The target is the YjcQ protein from Bacilli.

Target sequence: MDKKKLRYAILKEVDKGNLLLDEKDFEVDQKNFDAQVKFLVEEGYLKGLFKGDGRLWFNEHTVRLTEAGEDYLSENSTFNKTYTGLKEIRDWLKL

Starting minibinder sequence: MSLEEKLEEELKEQLKEVIDELNADKKKKYDVEELFTIVYEKKEKEIKAALAEAAEKGLSKKQVRQIYFKVMGDLIDEYLKKKNQ

A model of the two together, with the target as the first chain:
């Protein structure tokens, strides 16, 4: 699993307004997804996730991309050239 | 009534109780994140039990989370309308 690609995909989906996400949307295992979400929150790229049941959950009423998260997307624009959304996420993560 | 509707109704009944209590305090106004936090802290056992029961009966973990957030969202919208008057 390419951690940087998964992080980019998560932030990009939030930027697009897809605010209720979990590991199944990205076709990855829960442990890996949660690790990347935790990273994104700890680094200040995402805010407003709900802490419950030992996980961070995407709560569509509160989750938002921060200014730092927007900057991260701009600085990783190479992924933007090939990222086509969740329909082909499994194949894209393998590239 | 569907599993989704039963869960929604049960959650609304319990969560509204806390929201109404918070709304009664005319001197304090809570934002969306504070309301989610306070309600979960006050009703954690009841919320977990309701979500777990619905999941055992066939709803996915994502579905039960969605319903919880939907019910809270509706209650918070009502709360904020009352506080903004």
């Amino acid at each position: 699993m390419d951690k940087k690609k998964l992080r980019y995909a998560i932030l990009k989906e939030v930027d697009k307004g897809n605010l209720l996400l979990d590991e199944k949307d990205f076709e990855v295992d829960q442990k890996n997804f949660d690790a990347q979400v935790k990273f994104l929150v700890e680094e200040g790229y995402l805010k407003g996730l709900f802490k419950g049941d030992g996980r961070l959950w995407f709560n569509e009423h509160t989750v938002r991309l921060t200014e730092a998260g927007e900057d991260y997307l701009s600085e990783n624009s190479t992924f933007n050239k090939t990222y086509t959304g969740l329909k082909e996420i499994r194949d894209w993560l393998k590239l | 009534m569907s599993l989704e509707e039963k869960l929604e109704e049960e959650l609304k009944e319990q969560l509204k109780e806390v929201i109404d209590e918070l709304n009664a305090d005319k001197k304090k106004k809570y934002d969306v994140e504070e309301l989610f936090t306070i309600v979960y802290e006050k009703k954690e056992k009841e919320i977990k039990a309701a979500l777990a029961e619905a999941a055992e009966k066939g709803l996915s973990k994502k579905q039960v989370r969605q319903i919880y957030f939907k019910v809270m969202g509706d209650l918070i919208d009502e709360y904020l309308k009352k506080k903004n008057q």

Every structure and outcome here comes from computational predictions, and none is measured.

Tyr40, on the binder's second helix, rests against target Phe50. If Y40L is adopted, is it worth keeping for binding?

Result: No, predicted binding declines, and the mutant cannot be placed reliably on the target. Leucine is hydrophobic but shorter and has no ring, which suggests that target Phe50 is better served by the reach and flat surface of an aromatic partner.

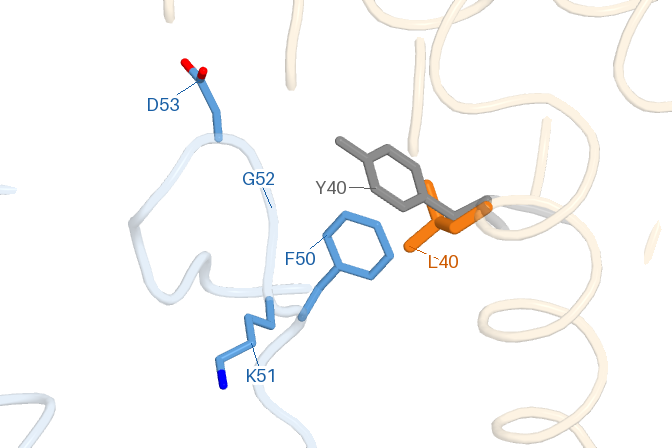
Y40L is overlaid on the parent's pose, with the old side chain gray, the new one orange, and target Phe50, Lys51, Gly52 and Asp53 blue. Dashes in these pictures mark polar contacts in a single prediction; a bond that most other predictions lack is treated as absent in the text.

On the binder's third helix, Phe69 touches target Leu20, Phe50 and Asn59, and its backbone hydrogen-bonds to target His61. What does F69K do to binding?

Result: It is predicted to impair binding. No dependable bound arrangement emerges, probably because lysine removes a ring and brings a charge into a partly nonpolar patch.

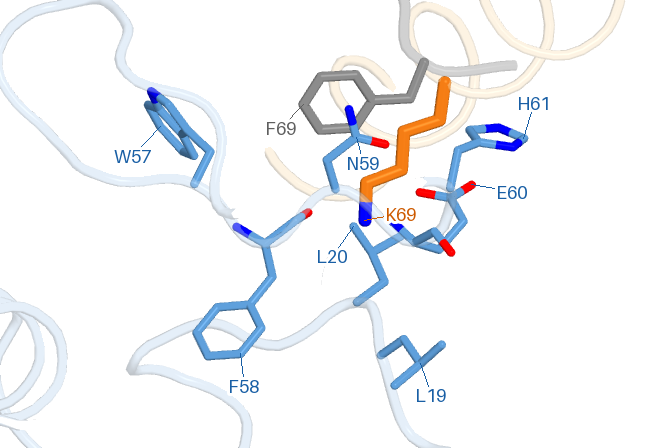
F69K is overlaid on the parent's pose near target Leu20, Trp57, Asn59 and His61.

Leucine offers an uncharged replacement for the same binder ring, which lies against target Leu20, Phe50 and Asn59. Is F69L likely to harm binding?

Result: Yes, it is predicted to be harmful, and the binder's placement is uncertain. Hydrophobic character alone seems insufficient here, so the size or shape of phenylalanine probably matters too.

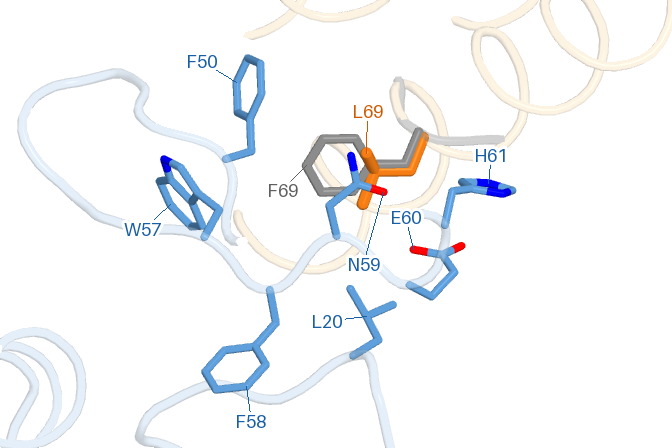
F69L is superimposed on the parent's pose beside target Leu20, Phe50, Asn59 and His61.

Binder Arg65, on the third helix, lies against target Trp57 and forms a salt bridge with target Asp22, but it is also near the like charge of target Arg55. Does R65F sacrifice binding strength?

Result: No, predicted strength improves, and this mutant becomes the parent sequence. Phe65 settles against target Phe50, Gly52, Asp53 and Trp57. Binder Lys61 gains a salt bridge to target Asp53, while binder Lys62 leaves target Leu20 and Asp25 to pair with Asp22. Broader packing and relief of charge repulsion may both contribute.

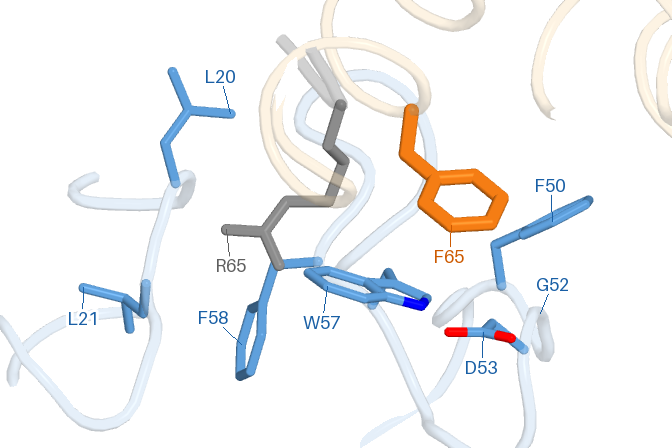
R65F is shown with target Phe50, Gly52, Asp53 and Trp57.

Lys70, on the binder's third helix, only grazes target His61. Would K70Y make the binder bind any differently from the parent sequence?

Result: Yes, it is predicted to bind far more weakly, with no reliable position on the target. The marginal contact of the original lysine does not explain so large a loss.

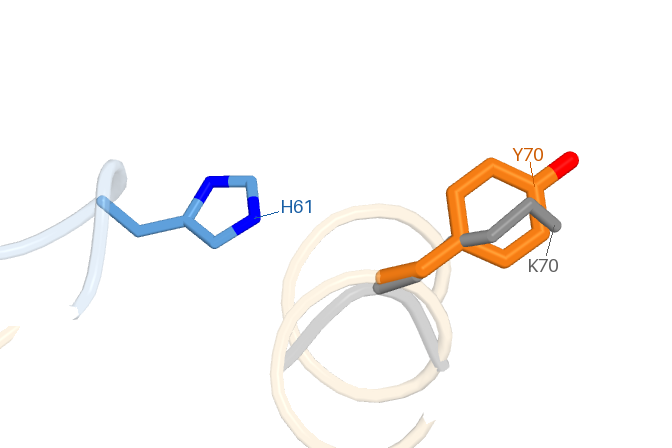
K70Y is overlaid on the parent's pose next to target His61.

With R65F in place, binder Phe69 touches target Phe50, Trp57 and Asn59 and keeps its backbone hydrogen bond to target His61. Is F69L worth adopting in this setting?

Result: No, modelled binding declines again, and the complex is left uncertain. The new ring at binder position 65 apparently does not make up for losing the one at 69.

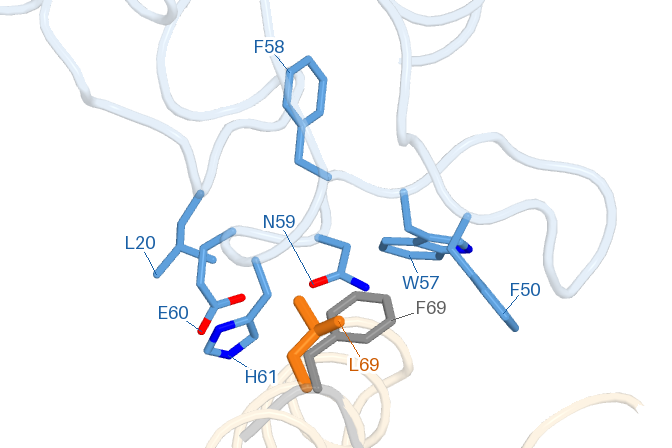
F69L is superimposed on the parent's pose among target Phe50, Trp57, Asn59 and His61.

Binder Phe65 covers target Phe50, Gly52, Asp53 and Trp57. What is the effect of F65K on binding?

Result: It greatly impairs predicted binding, leaving no trustworthy docked structure. Lysine restores the positive charge of the original arginine without its flat end group, so it probably packs poorly against the target's aromatic residues.

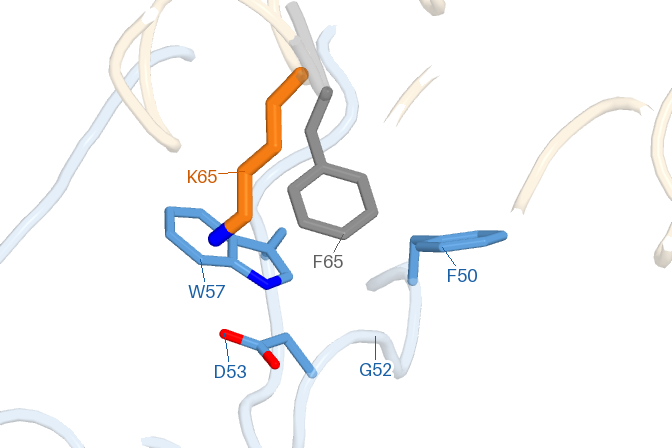
F65K is overlaid on the parent's pose with target Phe50, Gly52, Asp53 and Trp57.

Asparagine puts a small, neutral amide where binder Phe65 meets that same target patch. Is F65N likely to be harmful to binding?

Result: Yes, it is predicted to be very harmful, and the binder finds no settled placement. Since asparagine carries no charge, the loss of the ring is the simplest explanation shared with F65K.

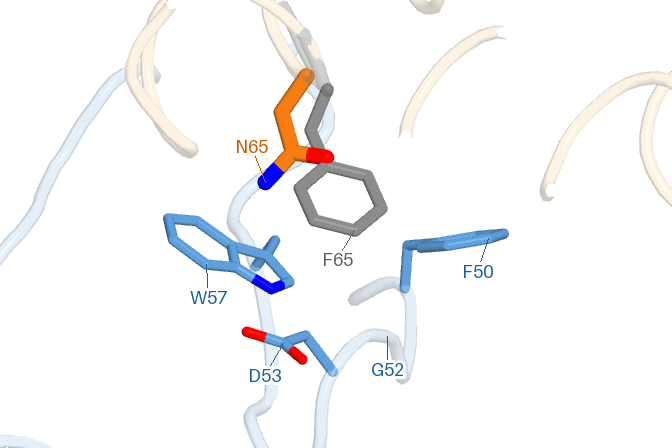
F65N is superimposed on the parent's pose by target Phe50, Gly52, Asp53 and Trp57.

In the parent sequence, Glu33 on the binder's second helix touches target Thr62 and forms a salt bridge with target Arg64. Does E33T give up binding strength?

Result: Yes, a great deal of predicted strength is lost, and the bound geometry becomes uncertain. Threonine is short and neutral, so the missing salt bridge to this target loop is a likely cause.

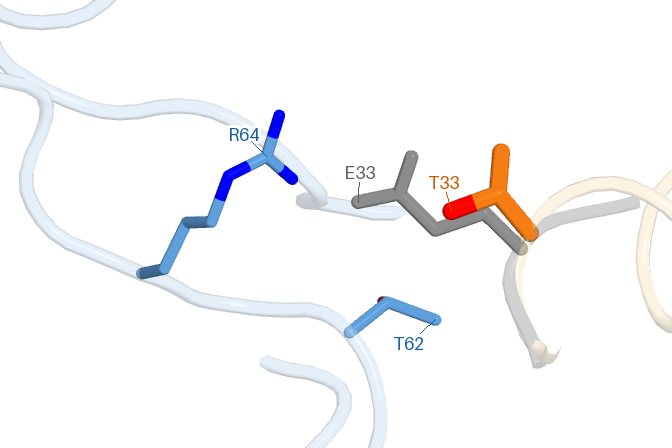
E33T is overlaid on the parent's pose beside target Thr62 and Arg64.

Binder Lys61, near the start of the third helix, contacts target Asp53 and Trp57 and forms a salt bridge with the aspartate. Would the K61S mutant bind any differently from the parent sequence?

Result: Yes, it is predicted to bind far more strongly, and K61S joins R65F in the parent sequence. Ser61 hydrogen-bonds to target Asp53 and still touches Trp57. A short hydroxyl side chain may suit this close approach better than a long, flexible lysine, whose salt bridge need not be worth much in competition with water.

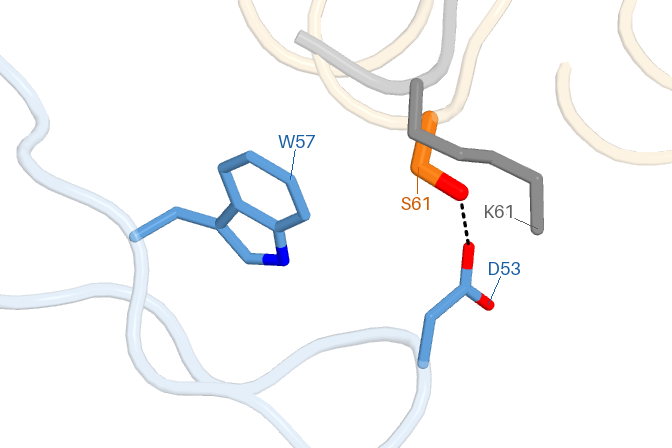
K61S is shown with target Asp53 and Trp57.

Phe36, on the binder's second helix, lies across target loop residues Asn59, His61 and Thr62. If F36R is adopted, is it worth keeping?

Result: No, predicted binding falls steeply, and no convincing complex forms in the model. Although these target residues are polar, they seem to offer a packing surface that fits a rigid ring better than a flexible, charged side chain.

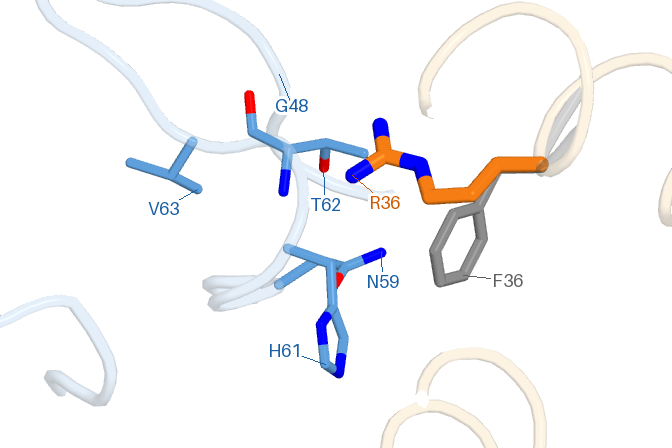
F36R is superimposed on the parent's pose near target Asn59, His61 and Thr62.

Binder Phe65 still sits against target Phe50, Gly52, Asp53 and Trp57. What does F65H, which supplies a smaller and more polar ring, do to binding?

Result: It enhances predicted binding, so the parent sequence now carries His65 alongside Ser61. Histidine touches the same target residues, so the contacts alone do not explain the gain. It may preserve flat packing while making a better neighbor for target Asp53.

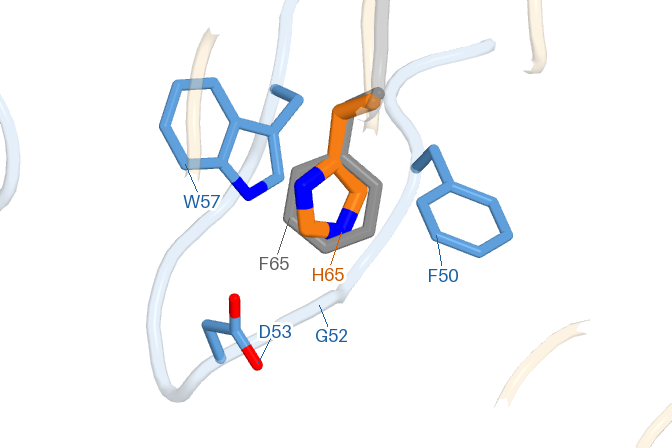
F65H is shown against target Phe50, Gly52, Asp53 and Trp57.

Binder Glu33 continues to touch target Thr62 and pair with target Arg64. Is the charge reversal E33K likely to harm binding?

Result: Yes, the predicted harm is large, and the mutant has no dependable placement. Lysine would be expected to repel target Arg64. Together with E33T, this points to a need for negative charge at this position.

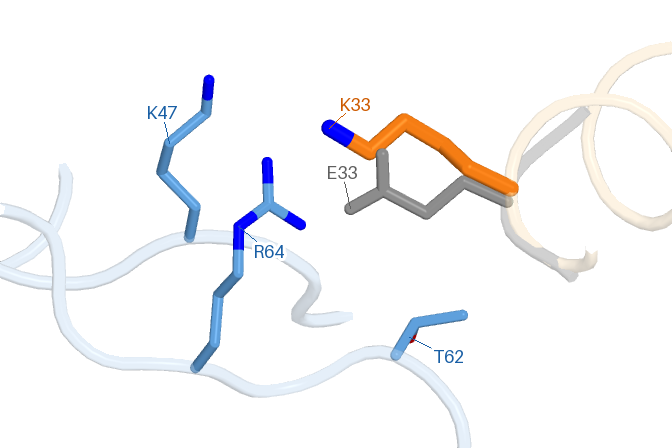
E33K is overlaid on the parent's pose with target Lys47, Thr62 and Arg64.

Lys43, on the binder's second helix, makes no consistent contact with the target. Does K43F sacrifice binding strength?

Result: Yes, computed strength drops sharply. Phe43 has no lasting target contact either, but the interface shifts elsewhere. Binder His65 loses target Phe50 and Asp53, and binder Glu33 loses target Thr62. Meanwhile, binder Phe36 and Leu51 reach target Phe50 and Asp53, respectively, and binder Tyr40 hydrogen-bonds to the backbone of target Lys51. The effect appears indirect, perhaps through a change in how the helices sit.

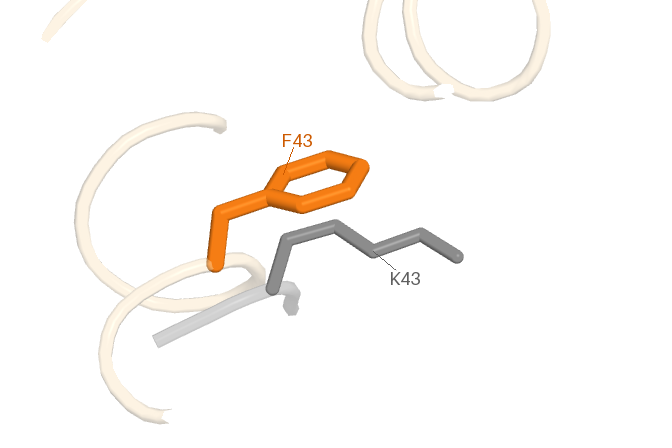
K43F is shown with the parent binder overlaid on the mutant's pose, and no target residue is near enough to draw.

Binder Phe69 nestles against target Phe50, Trp57 and Asn59, with its backbone hydrogen-bonded to target His61. Would F69Y, which adds a hydroxyl, change binding relative to the parent sequence?

Result: Yes, predicted binding is far weaker. Tyr69 keeps target Trp57, Asn59 and the backbone bond, but loses target Phe50, as do binder Tyr40, His65 and Tyr68. Binder Phe36 now touches target Phe50, and binder Lys62 gains packing against target Asp22. The hydroxyl may not fit, disturbing the whole aromatic cluster.

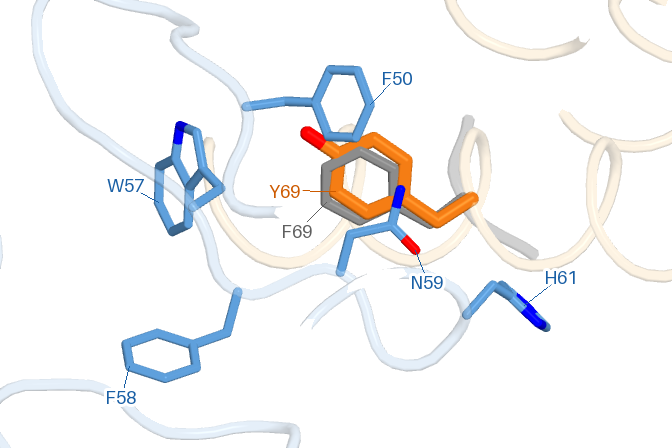
F69Y is shown among target Phe50, Trp57, Asn59 and His61.

Isoleucine places a branched hydrocarbon where binder Phe69 meets target Phe50, Trp57 and Asn59. If F69I is adopted, is it worth keeping for binding?

Result: No, modelled binding declines greatly, and the binder's position cannot be trusted. With lysine, leucine and tyrosine also faring worse, this site seems to favor a flat, nonpolar ring with nothing added at its tip.

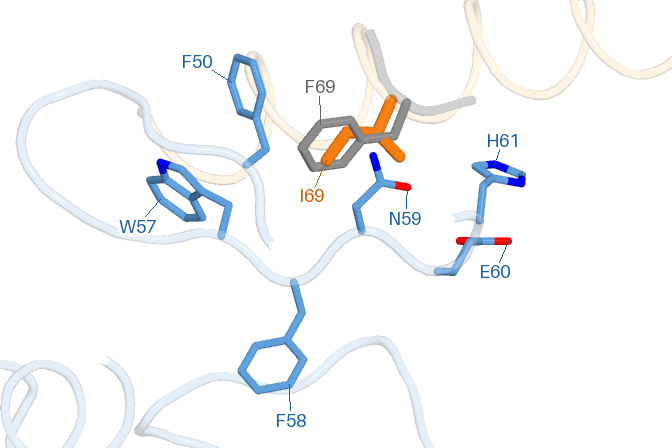
F69I is shown near target Phe50, Trp57, Asn59 and His61.

Binder Lys48, on the second helix, has no persistent contact with the target. What does K48Q do to binding?

Result: It leaves predicted binding about the same, and the parent sequence is retained. Gln48 just brushes target Phe50, apparently too lightly to matter.

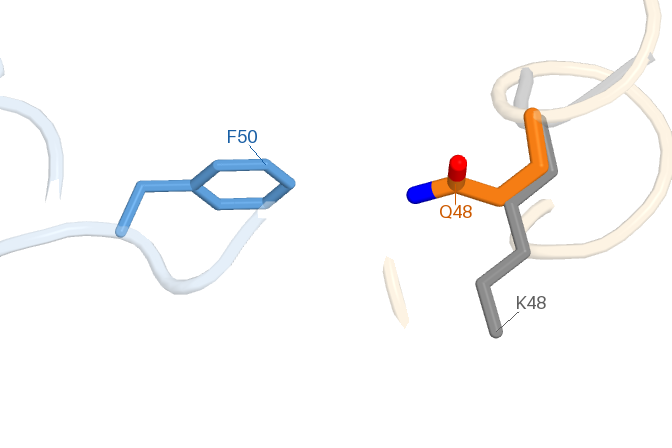
K48Q is shown with target Phe50.

Binder Lys45, also on the second helix, likewise lacks a regular partner on the target. Is K45P likely to be harmful to binding?

Result: No, it is predicted to be roughly neutral, and the mutation is not carried forward. Pro45 forms no consistent target contact. Proline often disrupts helices, but any distortion here seems to spare the interface.

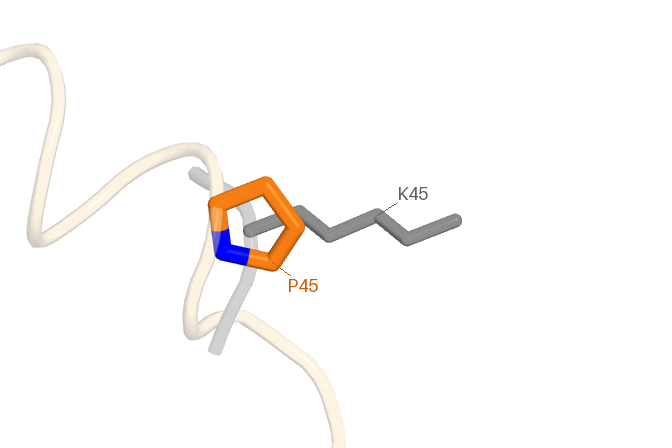
K45P is shown with no target residue close enough to draw.

The best design overall carries K61S and R65H, the latter reached by way of phenylalanine. Its modelled interface is confident, and it is predicted to bind far better than the starting design.

Final sequence: MSLEEKLEEELKEQLKEVIDELNADKKKKYDVEELFTIVYEKKEKEIKAALAEAAEKGLSSKQVHQIYFKVMGDLIDEYLKKKNQ

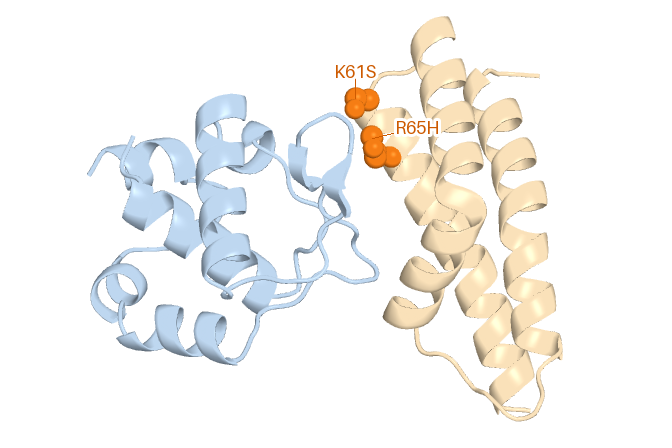
The whole final complex is shown with the target pale blue, the binder pale orange, and the side chains that differ from the start as orange spheres.

The predictions favor a binder that gathers rings around target Phe50 and Trp57. Binder Tyr40, His65, Tyr68 and Phe69 all meet Phe50, and His65 and Phe69 also reach Trp57. Among the residues tried, binder position 69 does best with phenylalanine, position 40 prefers tyrosine to leucine, and position 65 prefers histidine, followed by phenylalanine. Along the neighboring target loop, the binder does better with Phe36 against target Asn59, His61 and Thr62, and with acidic Glu33 opposite target Arg64. At binder position 61, a small serine that hydrogen-bonds to target Asp53 is strongly favored over lysine. Binder Val32 touches target His61 and binder Lys62 pairs with target Asp22, though their importance, like that of Tyr68, is untested.

The predictions argue against replacing the binder's interface rings with aliphatic, amide or charged side chains, adding a hydroxyl to Phe69, or removing the negative charge at position 33. They also warn against assuming that peripheral binder positions are free to change: K48Q and K45P are tolerated, but the aromatic mutations K43F and K70Y carry a large predicted cost to binding.